A nanobody against an acidic helix of the ferric uptake regulation protein

An aspartate on a helix, with a glutamate directly beside it, gives a distinctly acidic character to this site on the ferric uptake regulation protein of an unclassified Pseudorhodoferax. The binder is a nanobody of 113 residues. All structures and outcomes described here are computed, and none has been measured.

Target sequence: MPATIFPPRAPCTTELTQRALAMLQRSHKRPTLLRVHLLESLMALDTEKGGATVDELYIHLQQRGTPISVPSIYKVLAELVAAQAIDRHSVEQGPTVFVVRRAAHMTHLVCTGCQAVRSLEASALRKRLLAAAAAEGFEVQDMVFTLRGRCSACAAAPCRPGRRPATQAGRPAPR

Starting binder: DVQLVESGGGLVQPGGSLRLSCAASESISSIYEMAWYRQGPGEQRELVAVIRRNGRALYADSVKGRFTISRDNAKNMVYLLMSNLRPEDTAVYYCNRSREGPWGQGTQVTVSS

Backbone model:
Amino acid sequence: MPATIFPPRAPCTTELTQRALAMLQRSHKRPTLLRVHLLESLMALDTEKGGATVDELYIHLQQRGTPISVPSIYKVLAELVAAQAIDRHSVEQGPTVFVVRRAAHMTHLVCTGCQAVRSLEASALRKRLLAAAAAEGFEVQDMVFTLRGRCSACAAAPCRPGRRPATQAGRPAPR
Amino acid sequence: DVQLVESGGGLVQPGGSLRLSCAASESISSIYEMAWYRQGPGEQRELVAVIRRNGRALYADSVKGRFTISRDNAKNMVYLLMSNLRPEDTAVYYCNRSREGPWGQGTQVTVSS
Repeated sequence: MPATIFPPRAPCTTELTQRALAMLQRSHKRPTLLRVHLLESLMALDTEKGGATVDELYIHLQQRGTPISVPSIYKVLAELVAAQAIDRHSVEQGPTVFVVRRAAHMTHLVCTGCQAVRSLEASALRKRLLAAAAAEGFEVQDMVFTLRGRCSACAAAPCRPGRRPATQAGRPAPR
Repeated sequence: DVQLVESGGGLVQPGGSLRLSCAASESISSIYEMAWYRQGPGEQRELVAVIRRNGRALYADSVKGRFTISRDNAKNMVYLLMSNLRPEDTAVYYCNRSREGPWGQGTQVTVSS
């Protein structure tokens, strides 16, 4: 019988727990209750890609019966960022978004319009960069690229008519 | 960039209902997340509800089942429908797209017999 392709499903709680434990092990972090629950919530919220904000994590953790203060959430997030288990992205005047790191070397696309965050598969490009660094005698231990721009939906938004481009003359004078 | 103006607050008896409105100065259709917060007398500002661009909403336990957040991208509006109000819901209510501010003046809700 040929294999059947199943539609994608949201991960169940046991699967999220196993993934959270594996992430913590790869990052050399002990699996405390708060670390596991926060990662589980982050992965659950990241089902459509794009990560999660602190407000979303706070509510999701409360709904799971894990009451935790906002300062505690920030503390655990900072630990997980420092351990390279998750990444932090922000847009000017936008919310900070946290995403699960799925590999040691990542490329992220961040939309400056809607703040969506995606991972980009770029293994061939990363290999070339690692080789160039090695040629300089530099050992790369971690490589994360962030490409900031507008997604197709935000790029399709109409421009406001009547705006003129600024002249491209030199520096504005100081006051 | 986006100015947000809260309205719809007032004095209501326990068990009553109110609908708060948040009018945006620009399109909200591309904004990832909109939220309602509240600050009671002598309390810190707390999160009430959040809504994603796709309409998925999450609620604080204290209001779950009683409050409904919604967004109308065509009218550039975010709403908070509050039902079965209690005295502990008395607060100034704020809408925002970022918990870091800037904050508007908010709208006062007072639940008193």

Numbering runs sequentially along each chain, with no antibody scheme, and residues belong to the binder unless marked as the target's. The acidic pair is target D55 and E56. At the start, R99 in CDR3 forms a salt bridge with the first and R52 in CDR2 with the second, while E33 in CDR1 lies near both. Each trial makes swaps in the parent, the best design up to that point.

In trial 1, the binder bearing S30I+L58N+R99N is predicted to hold the target far worse than the parent. In the parent, S30 grazes target G113 and C114, L58 rests against target I59, and R99 lies along target V70 while pairing with target D55. The variant has no reliable pose. Asparagine supplies neither leucine's nonpolar surface nor arginine's charge, so either loss could be responsible.

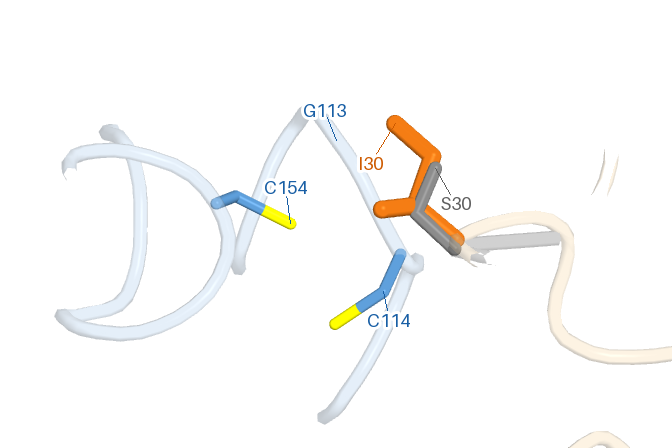
S30I near target G113 and C114, overlaid on the parent's pose, with the old side chain gray, the new one orange and target residues blue. In every panel, a dashed line is a polar contact in that particular model; the text goes by what most predictions agree on, which may be fewer bonds.

In trial 2, the Y32S+R99K variant binds far more weakly in the model. Its placement is uncertain, but serine removes the ring that Y32 lays against target E56. Lysine keeps the charge at position 99 while giving up arginine's broad hydrogen-bonding head, which may matter for gripping target D55.

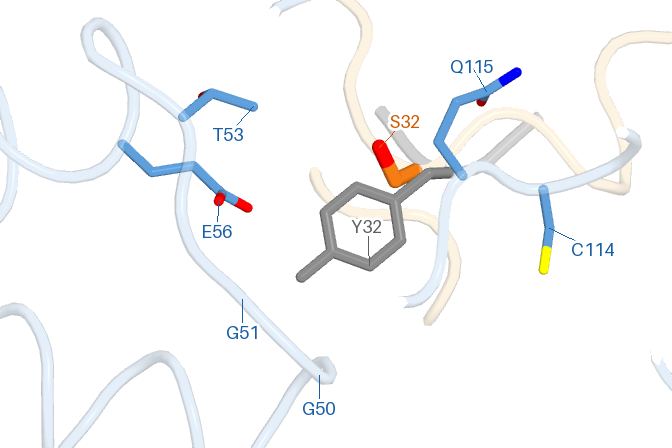
Y32S beside target G51, T53 and E56.

For S30Q+N54R+R97H, in trial 3, the predicted association is disfavored relative to the parent. S30 is peripheral, N54 has no steady partner, and R97 only brushes target Q93 and P95. With no dependable pose for the variant, these light contacts leave the loss unexplained.

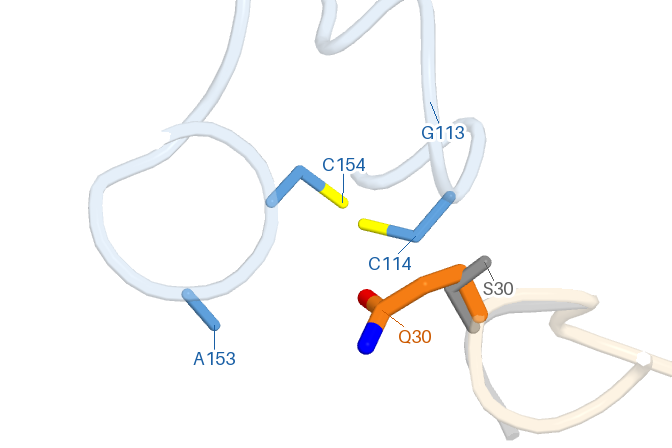
S30Q near target G113, C114 and C154, overlaid on the parent's pose.

In trial 4, the modelled R52G+R53K variant binds less favorably than the parent. R52 ordinarily pairs with target E56 and hydrogen bonds to the backbone of target L45, while R53 leans on target C114. No clear pose emerges. Glycine can make neither of R52's side-chain interactions and may also loosen CDR2, although the lysine could contribute too.

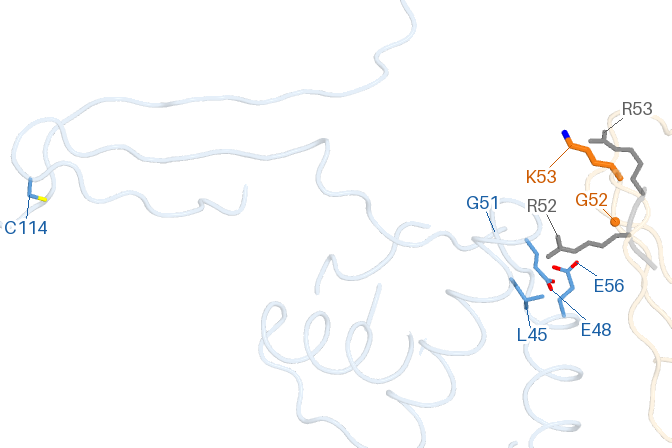
R52G+R53K with target L45, E56 and C114.

Introducing R52K+N54H+R56Y in trial 5 sharply lowers the predicted affinity. Of these CDR2 residues, only R52 is firmly engaged in the parent, where R56 merely skims target L45. The variant cannot be placed with confidence, but the result suggests that positive charge alone may not replace arginine's combined hold on a carboxylate and a backbone.

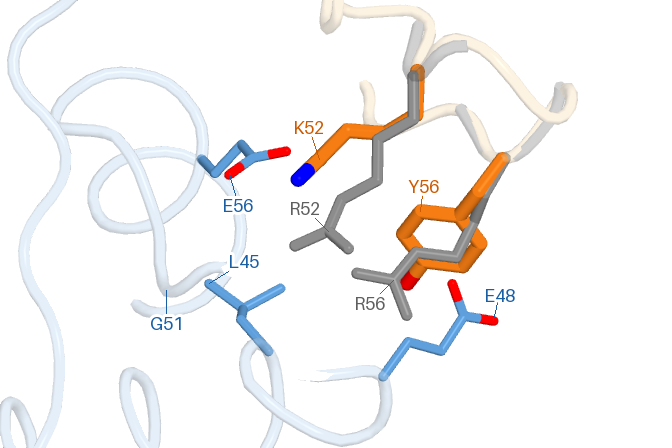
R52K+R56Y near target L45, E48 and E56, overlaid on the parent's pose.

Trial 6 assesses R52Y+Y59F, which is predicted to bind far less strongly than the parent. Y59 has only glancing contact with target I59 and Q63, and phenylalanine keeps its ring. Although the new geometry is unresolved, the likelier cause is the neutral tyrosine at position 52, which cannot form a salt bridge with target E56.

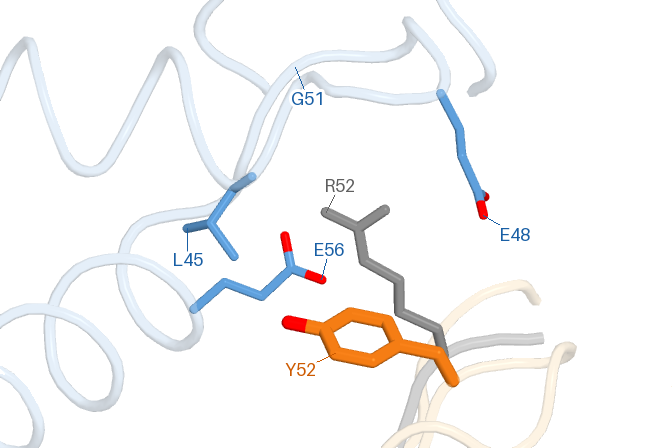
R52Y near target L45, G51 and E56, overlaid on the parent's pose.

In trial 7, the binder bearing R52G+N54R is expected to stick less well than the parent. The swaps in effect move an arginine two places along CDR2, away from the position that reaches target E56. No trustworthy pose results. Since net charge is preserved, the placement of that charge appears to matter.

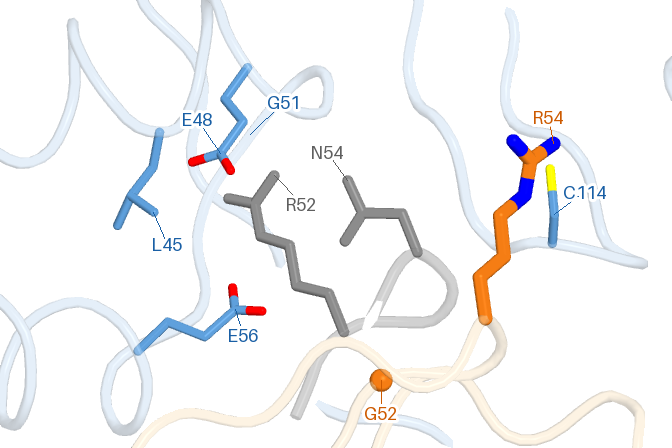
R52G+N54R with target L45, E48 and E56.

In trial 8, the Y32Q+R56K+R97A variant is computed to bind much more weakly. Glutamine removes the aromatic face beside target E56, and the other swaps replace arginines that lightly touch target L45, Q93 and P95. The missing ring and reduced positive charge are both plausible causes, and there is no settled pose to distinguish them.

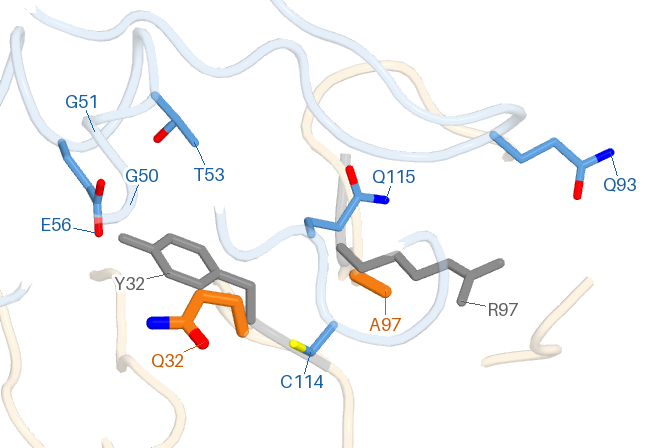
Y32Q+R97A near target T53, E56 and Q93, overlaid on the parent's pose.

For S29A+R56N, in trial 9, the predicted association is favored over that of the parent. Position 29 has no steady contact before or after, and position 56 trades a faint touch on target L45 for one on target K49. The pose shifts, however: Y32 gains packing against target V91 and P95 and a backbone-to-backbone hydrogen bond with target Q93, while framework Y37 loses its packing on target D55. The benefit therefore seems indirect. Both swaps are carried forward.

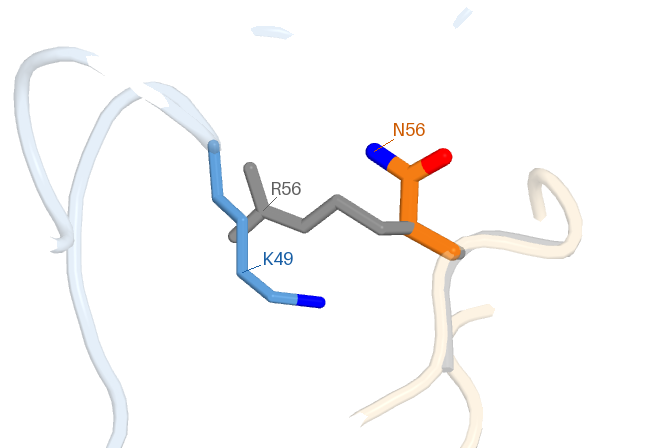
R56N near target K49, with the old binder overlaid on the new pose.

In trial 10, the modelled Y32L+L58Q variant binds far less favorably than this new parent. Here Y32 nestles among target T53, V91, P95, V97 and Q115, and L58 lies against target K49, E56 and I59. The variant finds no convincing pose. Leucine probably fills the ring's space poorly, while glutamine brings a polar amide to a partly nonpolar patch.

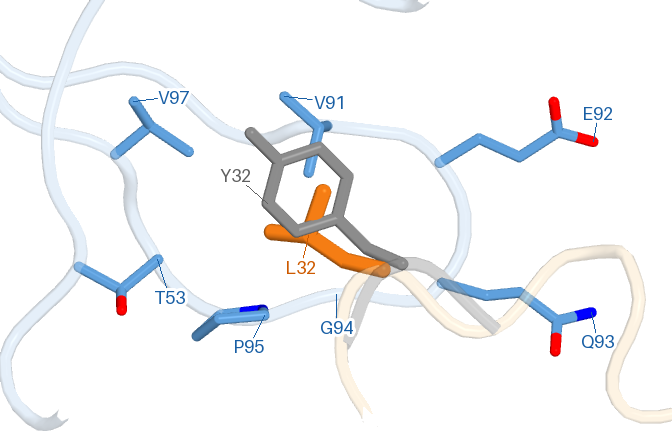
Y32L among target T53, V91, P95 and V97, overlaid on the parent's pose.

Introducing I31V+N56Y in trial 11 raises the predicted affinity. Both positions stay marginal, with the light contact of residue 31 moving from target Q93 to target G113, and that of residue 56 from target K49 to target L45. The pose shifts again, and Y32 gives up the contacts gained in trial 9. In exchange, Y37 returns to target D55, E33 packs against target E56, and R52 hydrogen bonds to the backbone of target L45. Better seating on the acidic helix may explain the gain, and this variant becomes the parent.

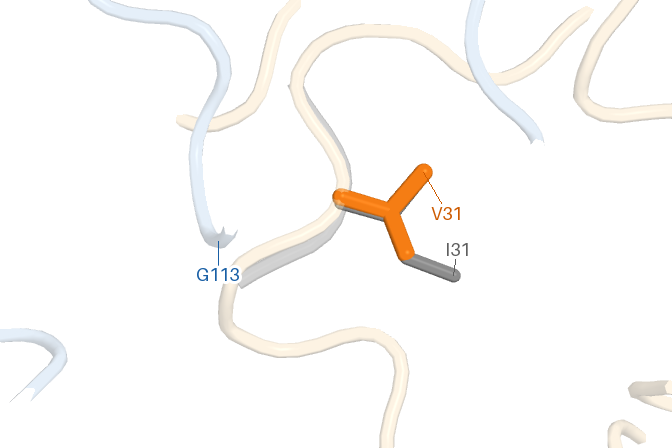
I31V near target G113, with the old binder overlaid on the new pose.

Trial 12 assesses R52S+R97Q, which is predicted to bind much less strongly than the parent. R52 now links target E56 with the backbones of target L45 and G51, and R97 hydrogen bonds to the backbone of target Q93. The new contacts are uncertain, but serine seems too short to span R52's partners, and both swaps remove positive charge near an acidic surface.

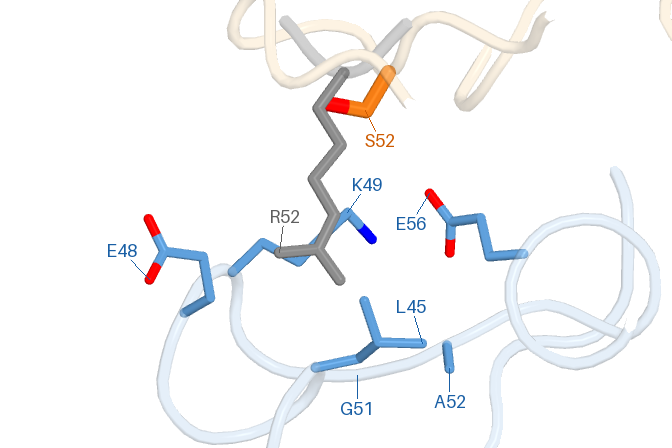
R52S with target L45, G51 and E56.

In trial 13, the binder bearing Y32W+N54K+L58T is predicted to adhere far worse than the parent. The parent's Y32 hydrogen bonds to the backbone of target G51, N54 bonds to target E48, and L58 covers target E56 and I59. Tryptophan is bulkier and lacks the hydroxyl, and threonine offers less nonpolar reach. Without a reliable pose, any of the swaps could be at fault.

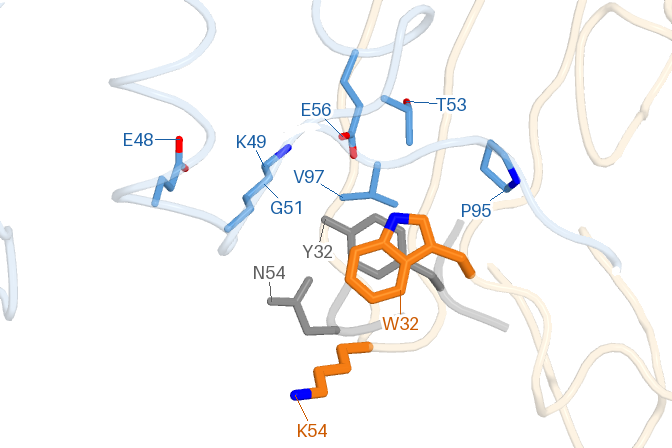
Y32W+N54K with target E48, G51 and E56.

In trial 14, the Y56E+R99L variant binds far more weakly in the model. Leucine cannot keep the salt bridge to target D55, even if it could still meet target V70, and glutamate adds negative charge where Y56 skims target L45. The pose is undetermined, but poorer charge complementarity is a reasonable inference.

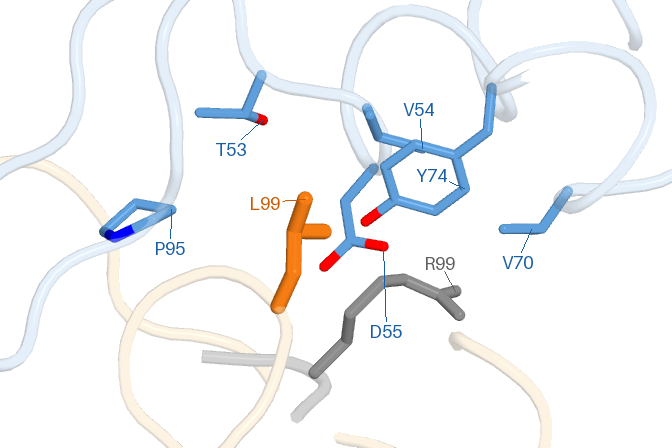
R99L near target D55, V70 and Y74, overlaid on the parent's pose.

For S30G+N54D, in trial 15, the predicted association is about on par with the parent's. Glycine gives up serine's hydrogen bond to the backbone of target G113 and its packing on target C114. Aspartate loses the bond to target E48 and only grazes target K49, and R52 releases the backbone of target L45. New packing of Y32 on target P95 and V97, and of V50 on target D55, may compensate. The parent is retained.

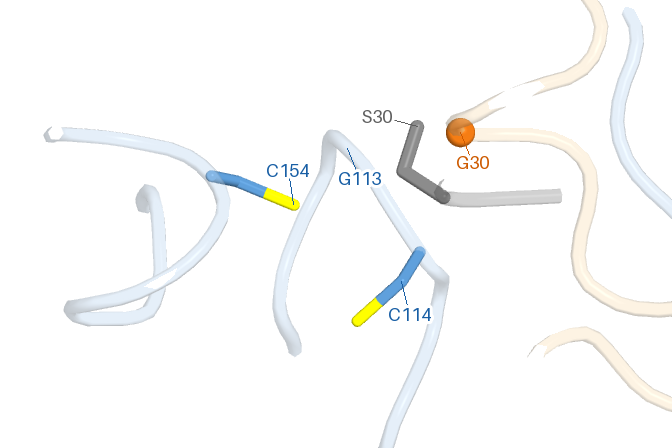
S30G beside target G113, C114 and C154.

In trial 16, the modelled S30A+Y32E variant binds far less favorably than the parent. The swaps remove hydroxyls from residues that bond to the backbones of target G113 and G51, and no firm pose is found. Because the previous trial tolerates losing the serine, suspicion falls on E32, which replaces a ring with a carboxylate near target E56.

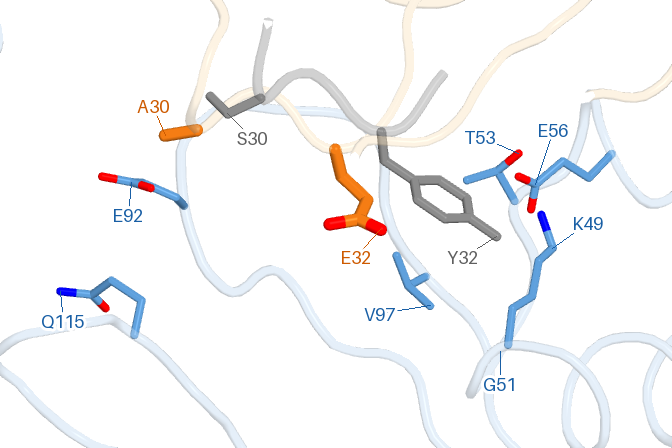
S30A+Y32E with target G51, T53, E56 and Q115.

Introducing S30G+E33Q+L58M in trial 17 increases the predicted affinity. E33 hydrogen bonds to target T53 but holds a negative charge close to target D55 and E56. Glutamine keeps that bond, adds one to target D55 and packs on target P95, plausibly turning a repulsion into an attraction. The longer, flexible M58 retains leucine's contacts with target E56 and I59 and also reaches target L45 and H60. G30 only brushes target C114. Elsewhere, S98 gains contact with target P95, and V50 leaves target I59. The swaps are kept together, and none can be credited alone.

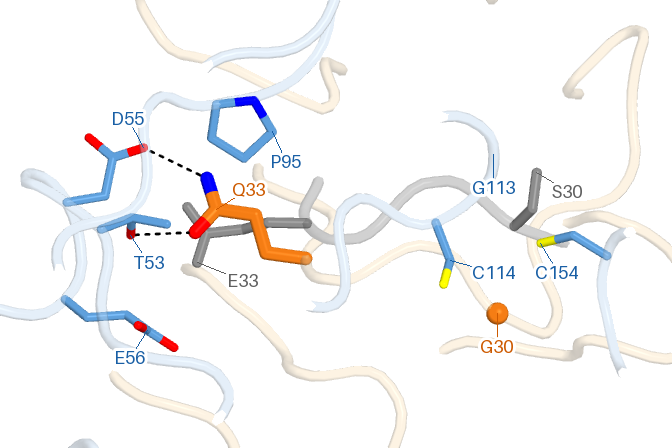
S30G+E33Q with target T53, D55, E56, P95 and C114.

This variant is the best design overall and is predicted to bind far better than the start, with moderate confidence in its interface. It carries S29A+S30G+I31V+E33Q+R56Y+L58M.

Final binder: DVQLVESGGGLVQPGGSLRLSCAASESIAGVYQMAWYRQGPGEQRELVAVIRRNGYAMYADSVKGRFTISRDNAKNMVYLLMSNLRPEDTAVYYCNRSREGPWGQGTQVTVSS

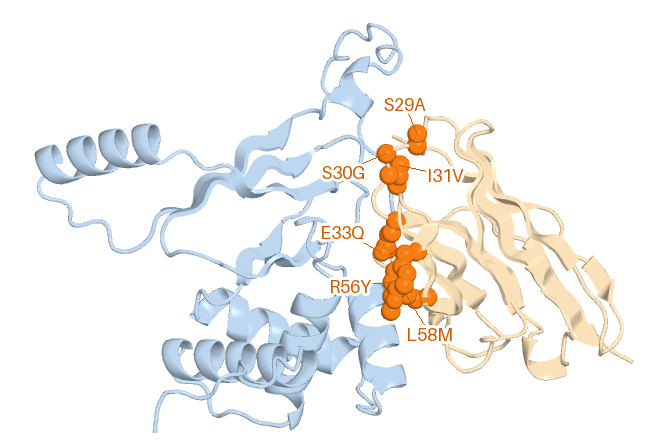
The final complex, with the target pale blue, the binder pale orange and side chains that differ from the start as orange spheres.

The predictions favor a binder that meets each residue of the acidic pair with an arginine: R99 for target D55, and R52 for target E56 and the nearby backbone. Neutral hydrogen-bonding side chains surround them, with Q33 and Y37 bonding to target D55, and Y32 bonding to target E56 and G51 while packing on target T53. Nonpolar L47 and M58 cover target I59. At the rim, D1, the Y59 backbone and E100 add hydrogen bonds whose worth is untested.

The predictions argue against replacing Y32, R52 or R99, even with similar residues, and against polar side chains at position 58, although all such swaps are tested in company with others. They also suggest keeping carboxylates away from positions 32 and 33. The room for variation appears to lie at positions 29 to 31 and 56, where small CDR1 side chains and a neutral CDR2 residue accompany better predicted binding.